Scientist: How does a binder grip a site made largely of small nonpolar side chains, prolines and backbone, with few charges? That is the problem on this face of thioredoxin.

The target sequence is: MQFDVVTCPNCGKRNRVHAVADGKPRCGQCHHWLPWIVDAGDQDYAEVVEKAGVPVLVDLWATWCGPCRMVSPALEKLATERAGQLKLVKVDVDKAPATSQRFSVQAVPTLLVVDRGETVARQSGAAPVAALRSWLDQALAAHSSREG

The starting minibinder, 71 residues long, is: GEEEIFKNPKVLKAIDEMLRKEGFEEEERKEFLEYIKGFSFKELKKFLKNFSFLPDSFLEEVRRVVKKILQ

Colleague: Structures and outcomes here are all computed, so every effect on binding is a prediction rather than a measurement.

Scientist: Explain briefly how F24I changes binding to the target.

Colleague: It erodes predicted binding. Neither Phe24 nor Ile24 in this binder loop gives a reliable placement on the target, so contacts cannot explain why. The starting design stays.

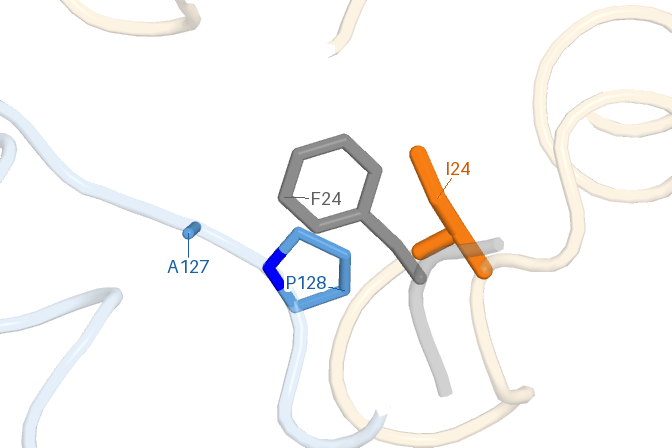
F24I is shown with the old side chain gray, the new one orange, and target Ala127 and Pro128 blue. Throughout, dashed lines are the polar contacts of just the one model drawn; the text follows the consensus of the predictions, so the two can differ.

Scientist: Would N50G make the binder better?

Colleague: Probably, yes, by a large predicted margin. The binder now docks in a defined way, with Gly50 in helix 3 hydrogen bonding to target Ala126, backbone to backbone. Removing the side chain plausibly lets the chains approach closely. This becomes the current lead.

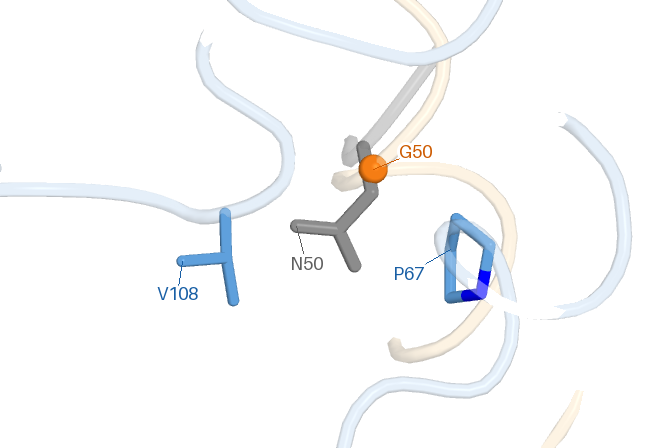
N50G is shown with target Pro67 and Val108.

Scientist: I'm thinking about E28W. Is it worth it?

Colleague: Probably not; binding is predicted to fall sharply. Glu28 in binder helix 2 rests against target Pro128 and Val129 and hydrogen bonds to the Val129 backbone. With tryptophan, no convincing complex emerges, perhaps because the bulky ring cannot replace that polar contact.

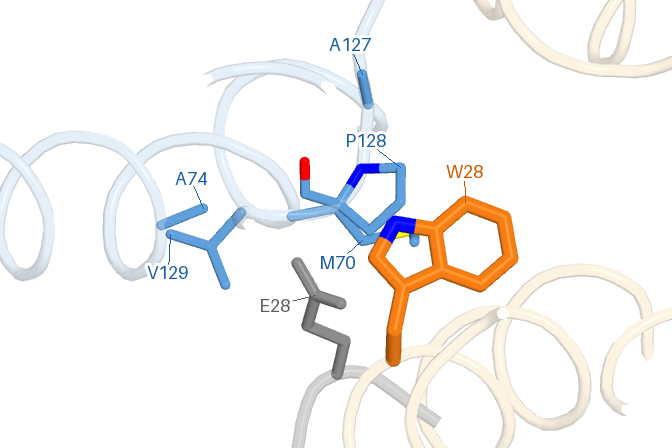
E28W is shown with target Met70, Pro128 and Val129.

Scientist: What's Y35E likely to do to binding?

Colleague: Likely nothing, the prediction says. Tyr35 in binder helix 2 touches target Gly66, whereas Glu35 forms a salt bridge with target Arg69. The trade appears even, and tyrosine stays.

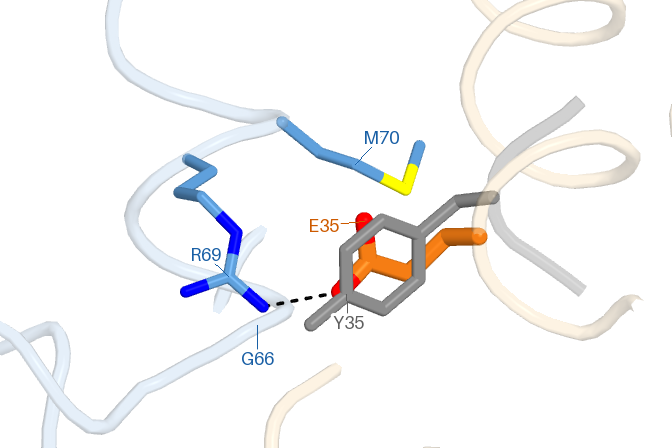
Y35E is shown with target Gly66, Arg69 and Met70.

Scientist: What does E31L do to binding?

Colleague: It strengthens predicted binding. Glu31 in binder helix 2 lies against target Met70; leucine keeps that contact and reaches target Pro73. A hydrocarbon side chain probably suits this nonpolar patch better than a carboxylate. The current lead now carries N50G+E31L.

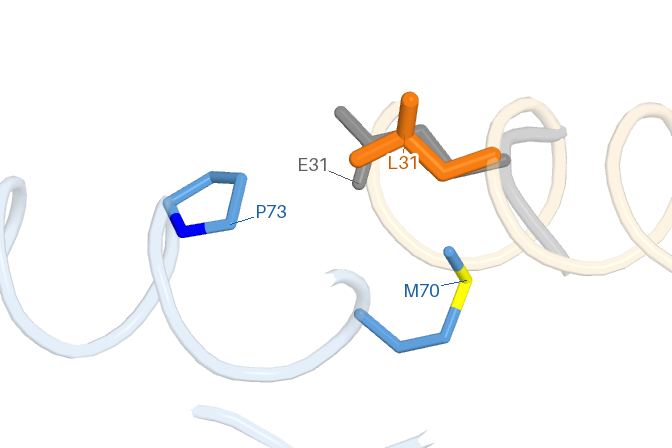
E31L is shown with target Met70 and Pro73.

Scientist: On that background, is the Y35E variant stronger or weaker than the current lead?

Colleague: Neither; it is predicted to be about on par. The binder trades tyrosine's contacts with target Gly66 and Met70 for the bridge to Arg69, while its own Phe32 meets Met70. The swap is again left behind.

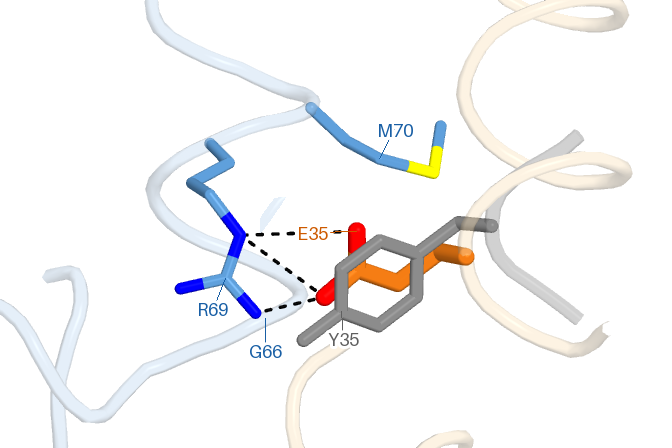
Y35E is shown beside target Gly66, Arg69 and Met70.

Scientist: How does L31V change binding?

Colleague: It erodes modelled binding. Valine still touches target Met70 but loses Pro73, and binder Phe32 meeting Met70 does not compensate. Being nonpolar seems insufficient here without leucine's reach.

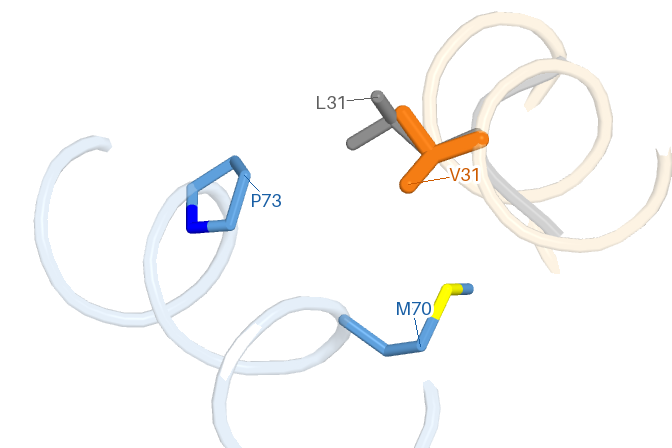
L31V is shown with target Met70 and Pro73.

Scientist: Would E28L improve the binder?

Colleague: Probably not; the prediction looks worse. Leucine contacts target Met70, giving up Pro128, Val129 and the backbone hydrogen bond. Its neighbours rearrange: binder Glu25 takes over that bond but loses its salt bridge to target Lys77, while binder Leu31 and Phe51 leave target Pro73 and Met70, respectively. New packing by binder Glu27 and Phe32 apparently falls short of repaying this.

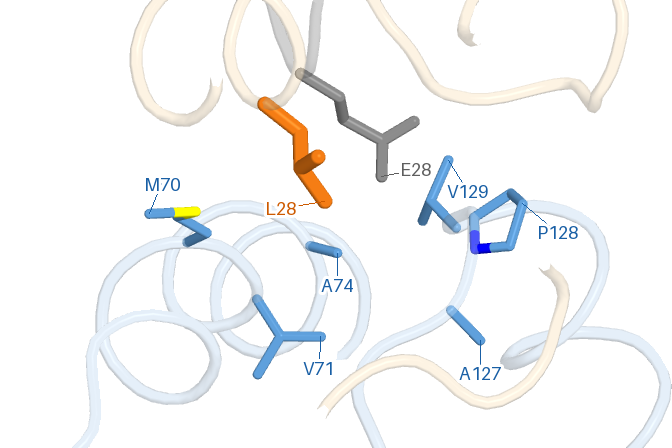
E28L is shown with target Met70, Pro128 and Val129.

Scientist: Is M18L worth making?

Colleague: Not for binding; no change is expected. Neither methionine nor leucine at this position in binder helix 1 keeps a consistent contact with the target. Met18 stays.

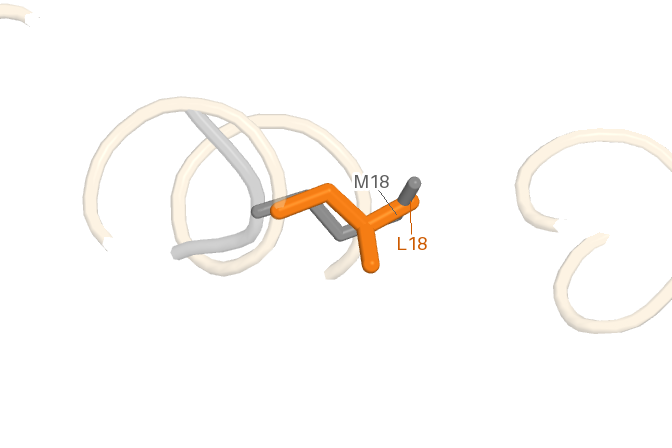
M18L is shown, with no target residue near enough to draw.

Scientist: What is V65A likely to do?

Colleague: Likely nothing to predicted binding. This position in binder helix 4 has no lasting contact with the target before or after, and the swap is not kept.

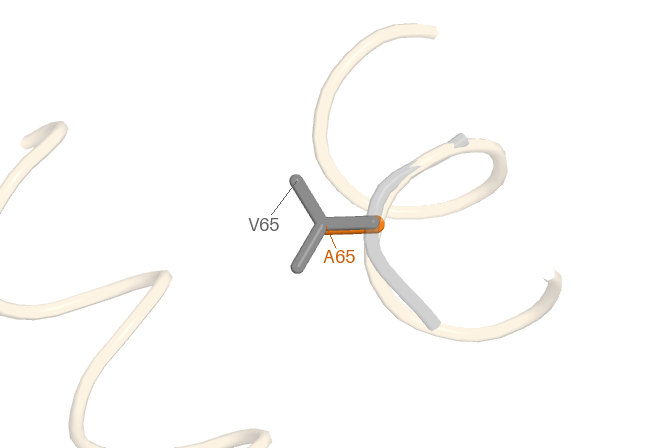
V65A is shown, with no target residue within drawing range.

Scientist: What does S52G do to binding?

Colleague: Nothing notable; computed binding holds steady. Binder loop residue Ser52 sits against target Gly125 and hydrogen bonds to the Ala126 backbone through both its backbone and side chain. Glycine only grazes those residues, so the contacts don't explain the tolerance. Serine stays.

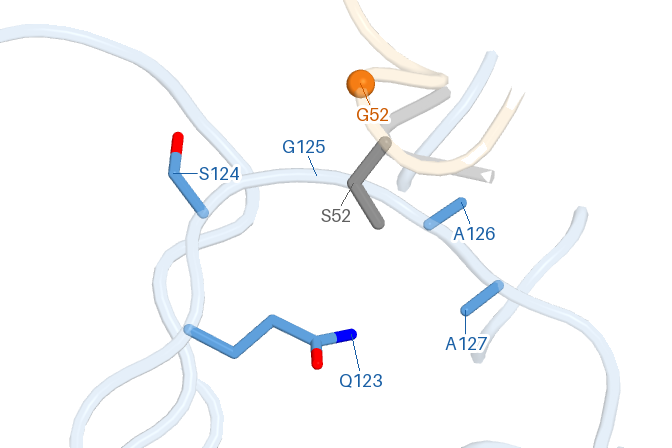
S52G is shown with the target stretch from Gln123 to Ala127.

Scientist: Is the E25L variant a stronger or weaker binder than the current lead?

Colleague: Much weaker, by prediction. Glu25, in a binder loop, pairs with target Lys77 and touches Val129. Leucine contacts both, plus target Pro73, but cannot form the salt bridge. Binder Glu28 also shifts to Pro73, losing its hold on Pro128 and Val129. The charge pair may therefore help position its neighbours.

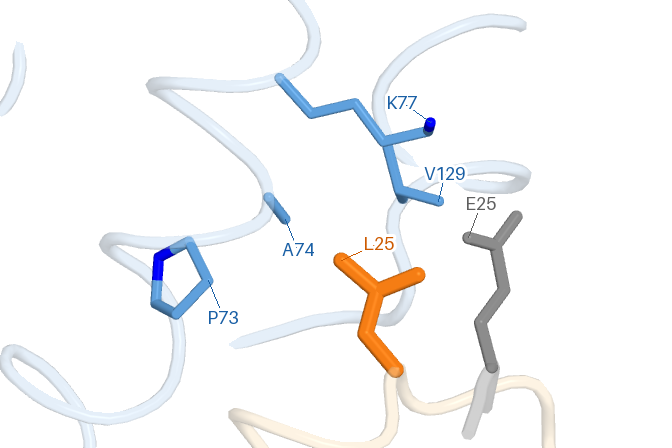
E25L is shown with target Pro73, Ala74, Lys77 and Val129.

Scientist: Explain briefly how F51V changes binding.

Colleague: It erodes predicted binding severely. Binder loop residue Phe51 spans target Pro67, Met70 and Ala126, while valine misses Ala126. Binder Tyr35 and Phe47 lose Met70, though other residues move in, and binder Glu28 loses its packing against target Val129. The large ring seems to brace the wider interface.

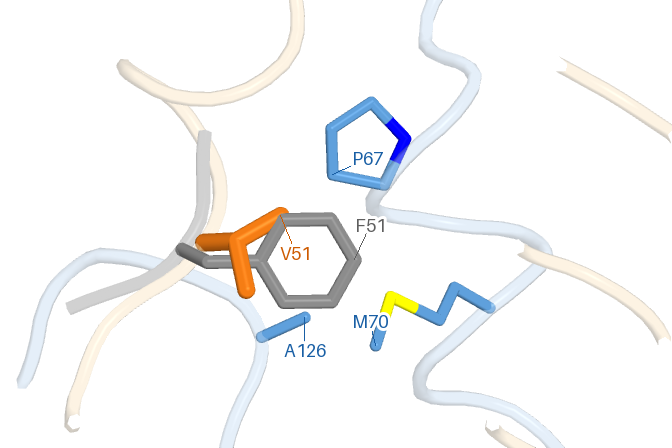
F51V is shown with target Pro67, Met70 and Ala126.

Scientist: Would F24I make the current lead better?

Colleague: Probably not; it looks far worse in this trial's prediction. Now there are contacts to read: binder Phe24 covers target Ala127 and Pro128, whereas isoleucine reaches only Pro128, and binder Glu25 slips off target Val129. A broad ring probably covers this loop better than a branched chain.

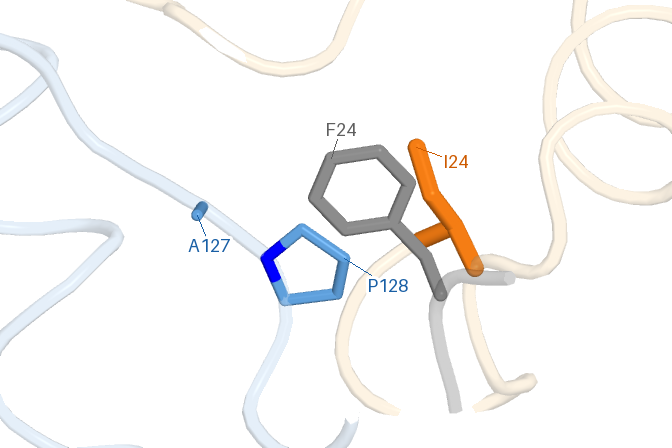
F24I is shown with target Ala127 and Pro128.

Scientist: How about F53D? Is it worth it?

Colleague: Not for binding; little change is expected. Binder loop residue Phe53 lies against target Ala127, Pro128 and Ala131. Aspartate loses only Ala131, suggesting that this ring is dispensable. The current lead keeps Phe53.

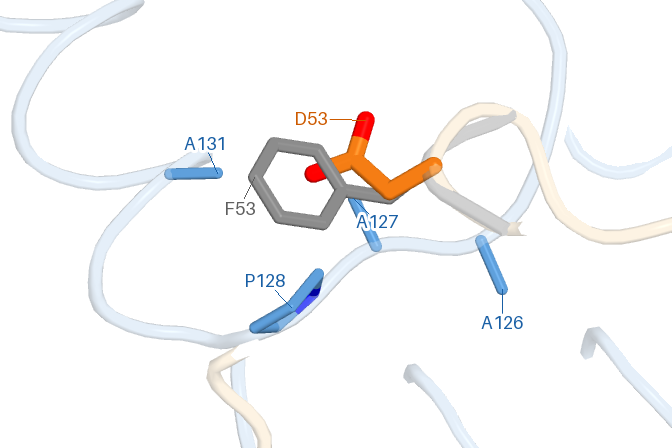
F53D is shown with target Ala126, Ala127, Pro128 and Ala131.

Scientist: What's G50Y likely to do to binding?

Colleague: Likely diminish it greatly, as modelled. Tyrosine retains the backbone bond to target Ala126 and adds contact with Pro67, but binder Phe47 and Glu28 lose their packing against target Gly66 and Val129, respectively. Since asparagine also fares poorly, a sizeable side chain here probably disturbs how the binder seats.

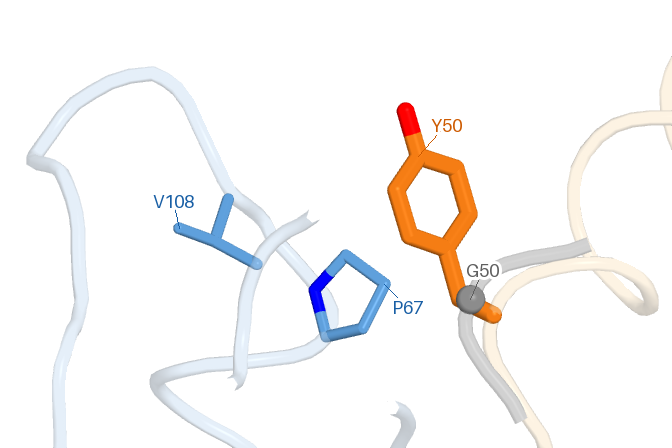
G50Y is shown with target Pro67 and Val108.

Scientist: What does E28Q do to binding?

Colleague: It weakens predicted binding. Glutamine hydrogen bonds to the backbone of target Ala127 and Val129 but lacks glutamate's snug fit against Pro128 and Val129, and binder Phe47 leaves target Met70. With tryptophan and leucine also worse, the position seems to prefer glutamate's charge and fit, beyond hydrogen bonding alone.

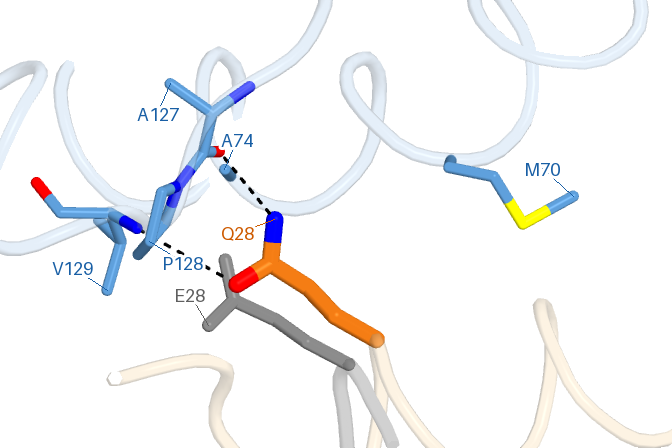
E28Q is shown with target Ala127, Pro128 and Val129.

Scientist: Is the F24M variant stronger or weaker than the current lead?

Colleague: Weaker, as computed. Methionine merely brushes target Pro128, where phenylalanine covers it and Ala127, and binder Phe53 loses target Ala131. Like isoleucine, it is nonpolar, so the ring's shape probably matters.

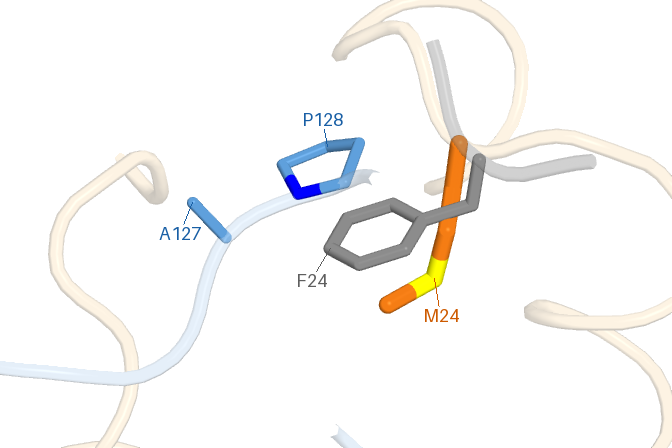
F24M is shown with target Ala127 and Pro128.

Scientist: Which design comes out best overall?

Colleague: The one carrying N50G+E31L, predicted to bind far better than the start, with a confidently modelled interface.

Its sequence is: GEEEIFKNPKVLKAIDEMLRKEGFEEEERKLFLEYIKGFSFKELKKFLKGFSFLPDSFLEEVRRVVKKILQ

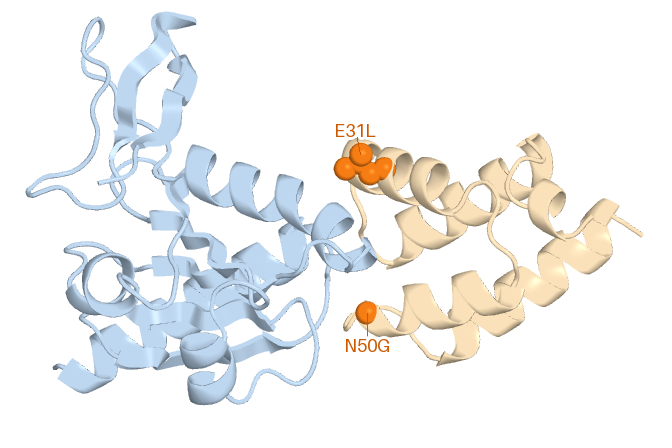
The final complex is shown with the target pale blue, the binder pale orange, and side chains that differ from the start as orange spheres.

Scientist: So what does this target want from a binder?

Colleague: The predictions favor close backbone contact surrounded by well-fitted nonpolar groups. On the binder, that means Gly50 against target Ala126, the Phe51 ring spanning target Pro67, Met70 and Ala126, the Phe24 ring over target Ala127 and Pro128, and Leu31 reaching target Met70 and Pro73. Binder Phe47 also contacts the nonpolar patch, though no swap tests it. Glutamate is favored at binder position 25, pairing with target Lys77, and at 28, meeting the backbone of target Val129.

The predictions argue against bulk at binder position 50, a shorter chain at 31, aliphatic replacements for the rings at 24 and 51, and neutral replacements for those glutamates. Binder positions 18, 35, 52, 53 and 65 tolerate the swaps tried, with no expected gain.